Researcher: The target is an SRPBCC domain-containing protein from Acidobacteriota: MEDPVVRSVVVRAPAERVFSAFVEVEEVLHWLADGAVIGARPGGSWGLGWYADPDSDAGYTLRGVFEAFEPPSRLVVSGLTFSAPEGPELGPMRLTVEFDGSEGDGTRVVVTQEGMGEAPPWDEFRAGVGPGWERILSDLKGWLEEGRALPGR

The starting design is a 91-residue minibinder: MRIKKEYEEAEEEKKDYALEAAKEFMEMSTEEQKEHFKKRLRKKSKDEDSEEVEEEAEDLLKKVLLFKKIFRNDKNNEDFIENFKDYIESI

The predicted pose of the binder on its target:
């Protein structure tokens, strides 16, 4: 069973810097999402949006609330819900991000996503979550180590 | 101290007006929101021509629509309103 999905990366930056990249709107807009609504506190919102089509108002969203907000080491987003332009909303899920800056070569970031269903439409979504996080964590590394933003950011 | 108390009351009142303005903007139609952006863009830069103002206003409106999709089921969400207010003020 591919639940939880766990992916990790090491980023050459202090844990405080890496944590901020996940919770500050101006940071998130450089490397993670086209739109964001974030209240950086326990119980605050963590919501992300992506344009699906430049010629329409279609968009993908991923949104939840901070169940845990423990800078610089840990955050947990619960009630996590994914929405595509068409189809049912998928959730609630849970996302945990842990930041270990105790090592001398930077900060180890571990993402754990859990609570995904087994029946359609979950099967296609679940299969993409691991590869999706691999790409996202690679983008995080590029942003923090090299200043490489996503196109148009 | 009386000066500090007056400052704190002024800051709270200013925050209340900003939040109310953001809620009022959210109740505008798409066309009203676009016209709002055009007025802001004309005041900000008098050198931009009408076609550039129209394109920039459309881009801003596209971002507004994305914000609404993120939290479309909770119009009173304070994080949404606060983030949206900051976005509008940044233009």
């Amino acid at each position: 069973m591919e639940d939880p999905v766990v992916r990790s990366v090491v980023v050459r930056a202090p844990a405080e810097r890496v944590f901020s990249a996940f919770v500050e709107v101006e940071e998130v807009l450089h490397w993670l999402a086209d739109g964001a609504v974030i209240g950086a506190r326990p119980g605050g919102s963590w919501g992300l949006g992506w344009y699906a089509d430049p010629d329409s108002d279609a968009g993908y969203t991923l949104r939840g609330v901070f169940e845990a907000f423990e800078p610089p080491s840990r955050l947990v987003v619960s009630g996590l819900t994914f929405s595509a332009p068409e189809g049912p909303e998928l959730g609630p899920m849970r996302l945990t991000v842990e930041f270990d800056g105790s090592e001398g070569d930077g900060t180890r970031v571990v993402v754990t996503q859990e609570g995904m269903g087994e029946a359609p439409p979950w099967d296609e979504f679940r299969a993409g979550v691991g590869p999706g996080w691999e790409r996202i964590l690679s983008d995080l590394k590029g942003w923090l180590e090299e200043g490489r933003a996503l196109p148009g950011r | 101290m009386r000066i500090k108390k007056e400052y704190e009351e002024a800051e709270e009142e200013k925050k209340d007006y900003a939040l109310e303005a953001a809620k009022e903007f959210m109740e505008m139609s798409t066309e009203e929101q676009k016209e709002h952006f055009k007025k802001r863009l004309r005041k900000k830069s008098k050198d931009e021509d009408s076609e550039e103002v129209e394109e920039e206003a459309e881009d801003l409106l596209k971002k507004v629509l994305l914000f609404k999709k993120i939290f479309r089921n909770d119009k009173n969400n304070e994080d949404f309103i606060e983030n949206f207010k900051d976005y509008i003020e940044s233009i």

Where do they meet?

Modeller: Mainly on the target's strands. From the binder's third helix, K62 and L66 rest against target Y51, while I70 covers target G35 to V37 and G47 to G49. From the fourth helix, F80 and N83 touch target V37, and D79 pairs with target R41. All structures and outcomes here are computed predictions, untested by experiment.

Researcher: What does K69D, in the third helix, do?

Modeller: It ranks better and is carried forward. The lysine hydrogen-bonds to the backbone of target D57 and lies against A58. Aspartate bonds to the backbone of target G59 instead, so a short hydrogen-bond acceptor may suit this spot.

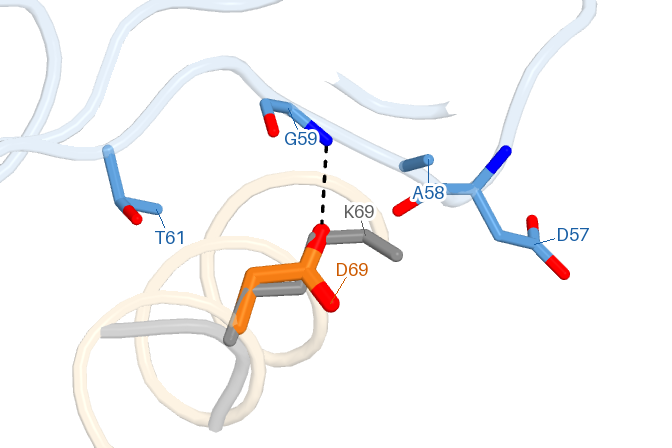
K69D near target D57, A58, G59 and T61, with the old side chain gray, the new one orange and target residues blue. These views use one predicted model apiece and draw its polar contacts as dashes; the description keeps to bonds found in a majority of the models.

Researcher: And I70H with N77T, in a loop, and N83V, in the fourth helix?

Modeller: That candidate ranks far worse, with no reliable placement on the target. Histidine brings polarity to the patch I70 covers, and valine cannot make N83's side-chain hydrogen bond to the backbone of target I38. N77 only grazes target S45 beforehand. No single change can be blamed.

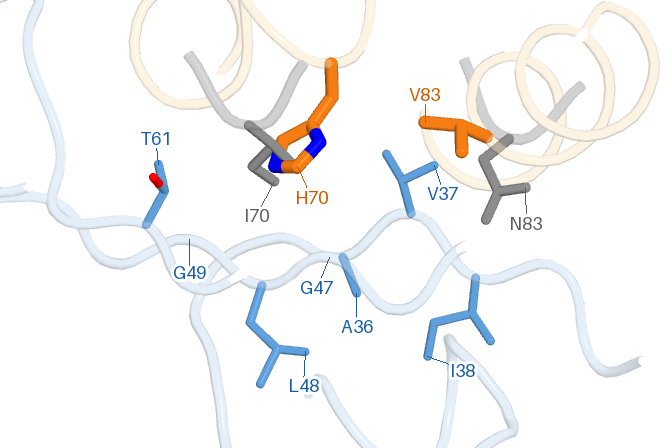
I70H and N83V laid onto the earlier pose, near target V37, I38 and G47 to G49.

Researcher: What about K62R and K63R in the third helix, with E89A in the fourth?

Modeller: Predicted binding is weaker. Binder R62 keeps target Y51, adding hydrogen bonds to the backbone of D53, P54 and S56 and a salt bridge with D57. But binder position 63 loses its bond to target D34's backbone, and D69 loses target G59. Binder position 89 makes no lasting contact either way.

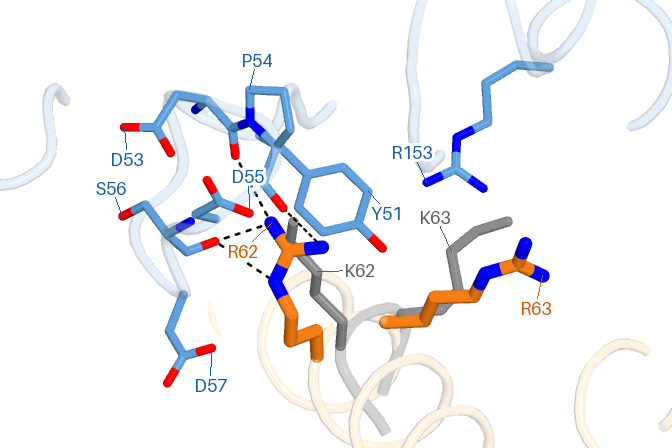
K62R and K63R near target Y51, D53 to D57 and R153.

Researcher: And K62R alone?

Modeller: It also ranks worse than the best design so far. Arginine again holds target Y51 and bonds to the backbone of D53, P54 and S56. Extra hydrogen bonds need not be a gain, and the contacts leave this decline unexplained.

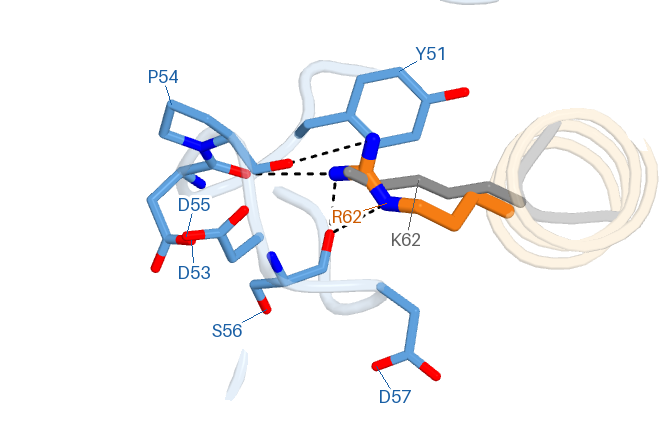
K62R near target Y51 and D53 to D57.

Researcher: How does K62Y fare?

Modeller: Predicted binding is much weaker, and no dependable pose emerges. Lysine lays a flexible chain against target Y51, and a broad, rigid ring may not fit that space.

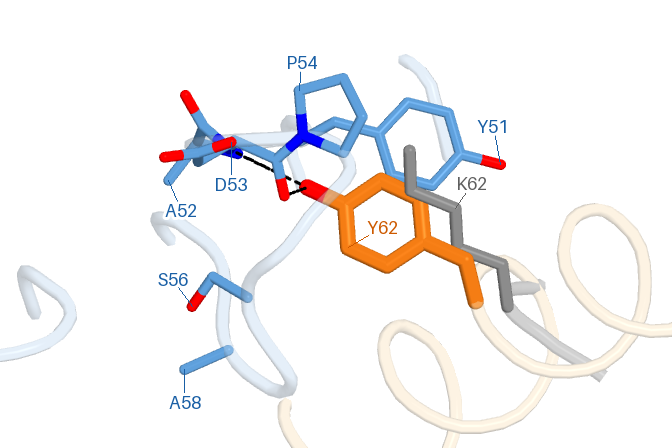
K62Y near target Y51, A52, D53, P54, S56 and A58.

Researcher: Suppose we combine L66I, D69A and N83S.

Modeller: The combination ranks worse. I66 keeps target G49 and Y51 and trades D34 for G35. Alanine gives up the hydrogen bond to target G59, and serine stays against target V37 but loses the bond to I38. Binder N77 gains one to target S45, which apparently does not compensate.

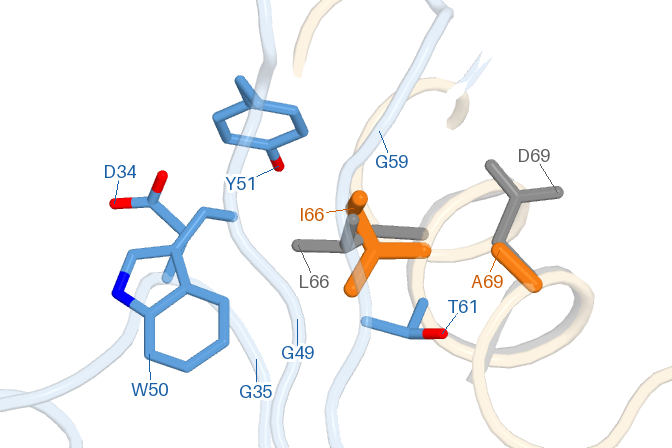
L66I and D69A near target D34, G35, G49, Y51, G59 and T61.

Researcher: What does L66I do by itself?

Modeller: Predicted binding is stronger, so it joins K69D in the best design so far. The binder shifts, and position 66 moves from target D34, G49 and Y51 to G35, A36, V37, G47, L48 and T61. Isoleucine branches close to the backbone, which may fit the shallow surface left by the glycines. Binder L65 moves from target D57 to Y51, binder K63 gains target L29 and G35, and D69 lets go of target G59. This suggests the previous candidate suffers from D69A, N83S or both.

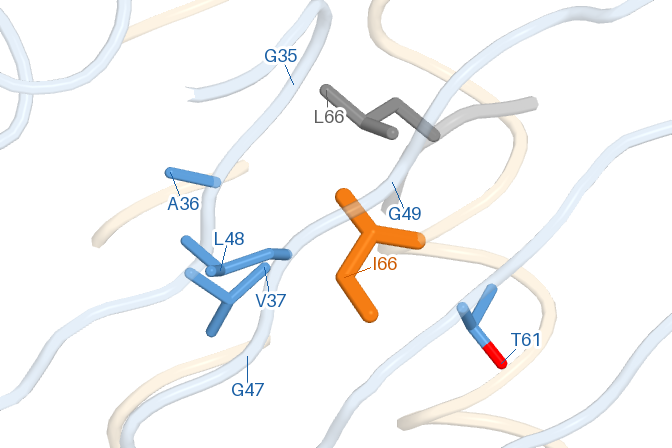
L66I near target G35 to V37, G47 to G49 and T61, with the old binder laid onto the new pose.

Researcher: With I66 in place, how does K62R do?

Modeller: It ranks far worse. Arginine keeps target Y51 and bonds to the backbone of D53 and S56, while binder K63 loses target L29 and G35 and L65 regains target D57. Reaching for that loop may draw the helix away from its new contacts.

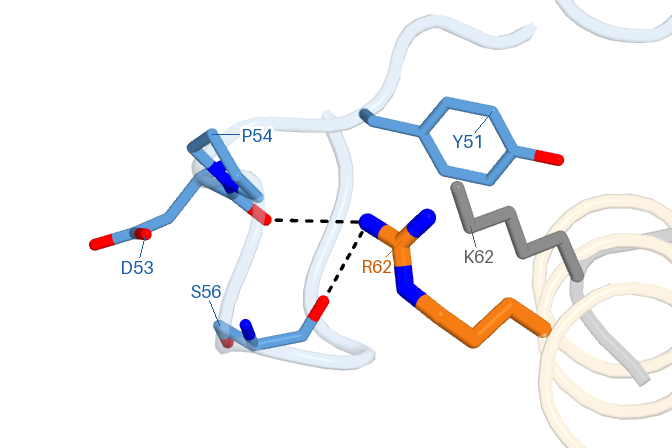
K62R near target Y51, D53, P54 and S56, with the old binder laid onto the new pose.

Researcher: What about D74W, in the loop after the third helix?

Modeller: Predicted binding is much weaker. Neither side chain holds a stable target contact, yet the binder moves: its K63 leaves target L29 and G35, and its L65 slips from target Y51 to D57. The effect looks indirect, perhaps through the loop's shape.

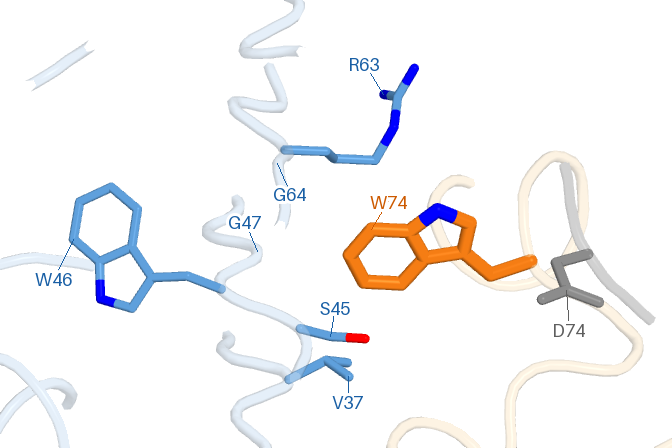
D74W near target V37, S45 to G47, R63 and G64.

Researcher: And a small residue at binder position 62, K62S?

Modeller: That ranks far worse. Serine hardly reaches target Y51, and the pose moves, separating binder L65 from Y51 and breaking the hydrogen bond D69 now makes to target T61. Lysine's long hydrocarbon stem probably helps seat the helix.

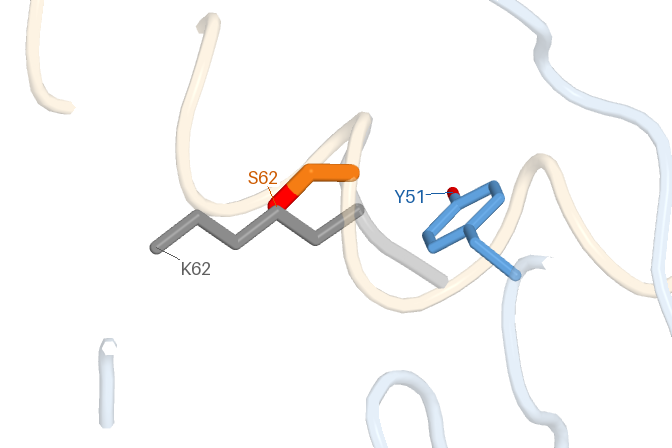
K62S beside target Y51, with the old binder laid onto the new pose.

Researcher: What happens with L65N, in the same helix?

Modeller: Predicted binding becomes much weaker. Leucine lies against target Y51, G59, Y60 and T61, with a backbone hydrogen bond to Y51. Asparagine abandons these to bond with target D57 as the binder shifts. A polar amide seems a poor substitute for that nonpolar packing.

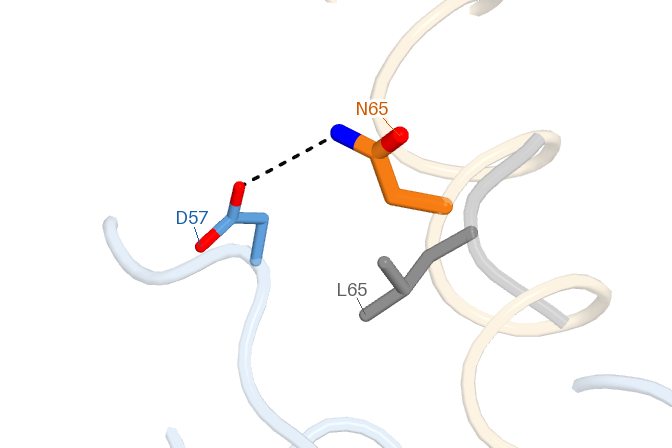
L65N beside target D57, with the old binder laid onto the new pose.

Researcher: Consider K4Q in the first helix, with I70F and R72K in the third.

Modeller: Together they rank worse. Binder positions 4 and 72 have no persistent target contact before or after. Position 70 keeps target R63 but exchanges V37 for T61, and the pose shifts, taking binder L65 off target Y51. The larger ring may be responsible, but it is not isolated.

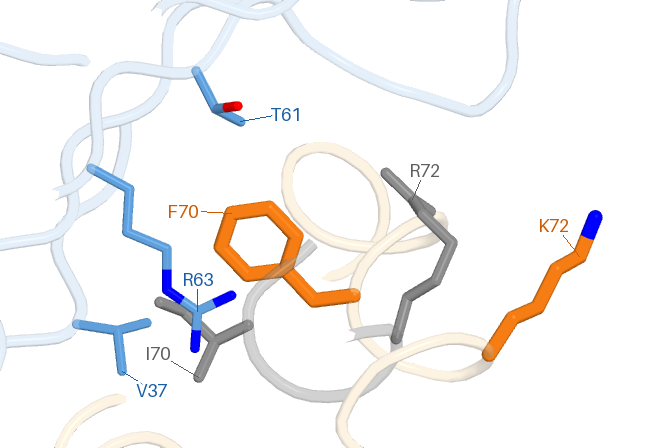
I70F and R72K near target V37, T61 and R63.

Researcher: How about F37L in the binder's second helix, with K62R and N73V in the third?

Modeller: This candidate ranks better, and all three changes are carried forward. V73 rests against target R63, where asparagine makes a hydrogen bond, plausibly using the arginine's hydrocarbon stem. Binder R72 gains a salt bridge with target E89, though it also nears the like-charged target R63. R62 keeps target Y51 and sits close to another positive residue, target R153, without the loop bonds seen before. Binder position 37 stays out of the interface. No change earns the credit individually, especially as K62R alone ranks worse.

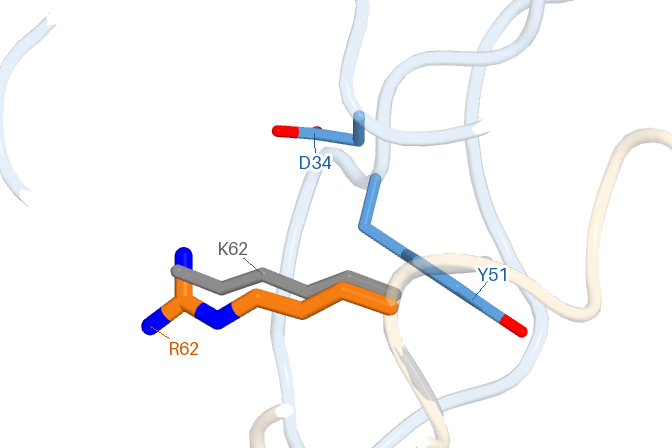
K62R near target D34 and Y51.

Researcher: From there, what do K63V, I70F and D74W do?

Modeller: They rank far worse. F70 spreads from target V37 onto A36, G47, L48 and T61, and W74 reaches target S45, G47 and R63. Meanwhile binder position 63 moves from target G35 to Y51, and binder L61 and L65 both lose Y51. The rings may win their contacts by displacing the helix.

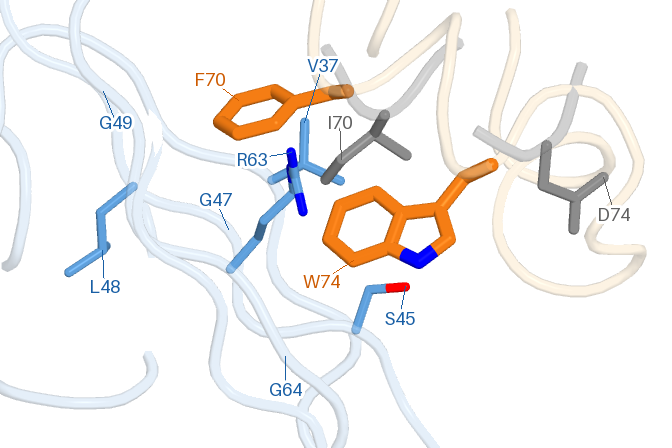
I70F and D74W near target V37, S45, G47 to G49 and R63.

Researcher: And N76D, in the binder's loop?

Modeller: Predicted binding is much weaker, with no trustworthy pose. N76 has no stable target contact, so the contacts offer no explanation. The added negative charge might disturb the loop.

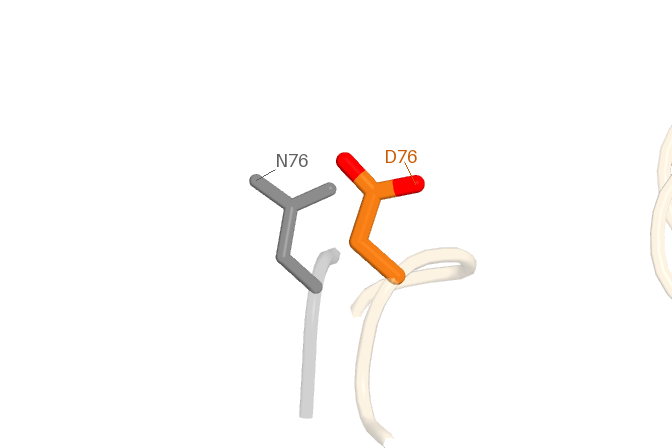
N76D, with no target residue close enough to be drawn.

Researcher: What if I70F and D74W come with E6K, in the first helix?

Modeller: The result ranks far worse. Binder position 6 stays clear of the target. F70 again spreads over the strands, and W74 meets target V37, S45, G47 and R63. The binder shifts, losing L61's backbone bond and L65's packing with target Y51, along with K63's contact with target G35.

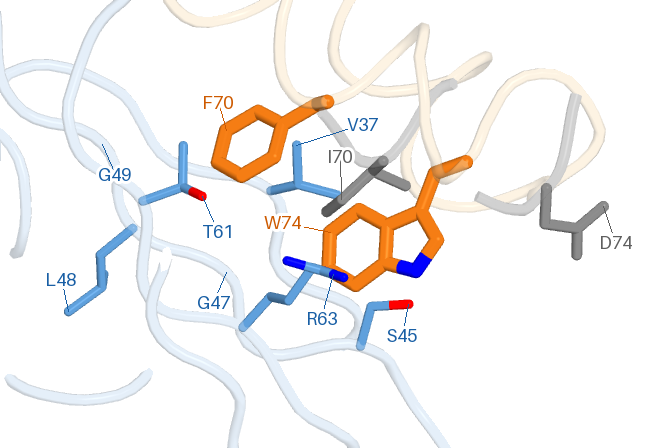
I70F and D74W near target V37, S45, G47 to G49, T61 and R63.

Researcher: And the same pair with A21Q, also in the first helix?

Modeller: Predicted binding is again much weaker. Binder position 21 does not engage the target, both rings settle around target V37 and G47, and the same contacts with Y51 and G35 disappear. Three different companion changes give one outcome, which points to the aromatic pair, and D74W also ranks far worse alone.

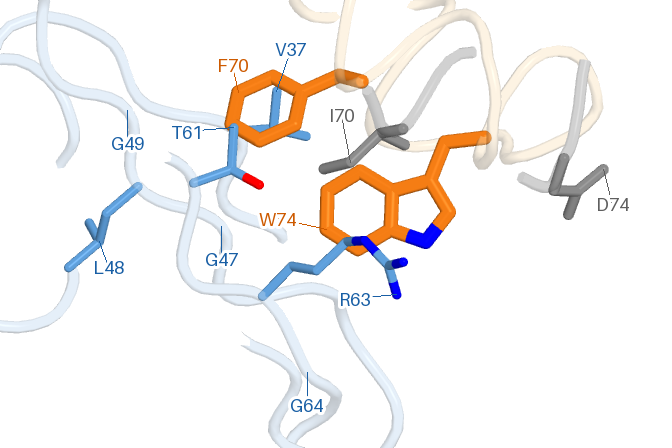
I70F and D74W near target V37, G47 to G49, T61, R63 and G64.

Researcher: Which design comes out best overall?

Modeller: The one carrying F37L, K62R, L66I, K69D and N73V. It ranks far better than the start, with a confidently predicted interface.

Its sequence is: MRIKKEYEEAEEEKKDYALEAAKEFMEMSTEEQKEHLKKRLRKKSKDEDSEEVEEEAEDLLRKVLIFKDIFRVDKNNEDFIENFKDYIESI

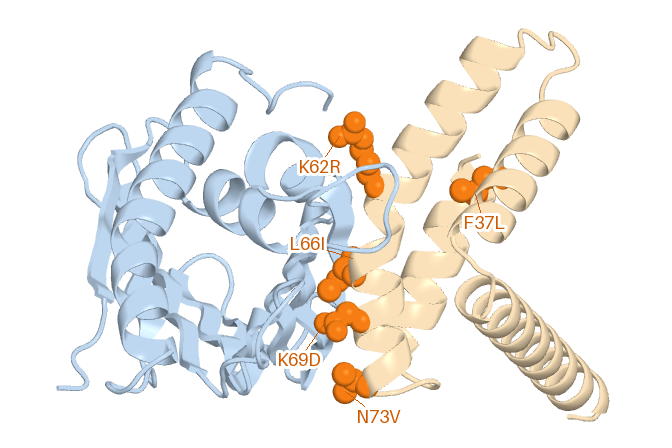
The whole final complex, with the target pale blue, the binder pale orange and side chains that differ from the start as orange spheres.

Researcher: So what does this target want from a binder?

Modeller: The predictions favor a helix lying across its strands with moderately sized nonpolar side chains: isoleucine at binder position 66 over target G35 to V37 and G47, leucine at 65 against target Y51 and G59 to T61, and F67 and I70 on target V37. Binder position 62 suits a long, flexible side chain against target Y51, with arginine succeeding only alongside other changes. That tyrosine also hydrogen-bonds to binder L61's backbone.

Around this core, they favor aspartate at binder position 69, bonding to target T61 and pairing with target R63, the residue that binder V73 rests on. Binder D79 meets target R41 and S45, and N83 bonds to target I38's backbone, though neither is changed in isolation.

They disfavor serine or tyrosine at binder position 62, asparagine at 65, tryptophan at 74 with or without phenylalanine at 70, and aspartate at 76. Added contacts are no guarantee, and candidates that pull binder L65 off target Y51 consistently rank worse.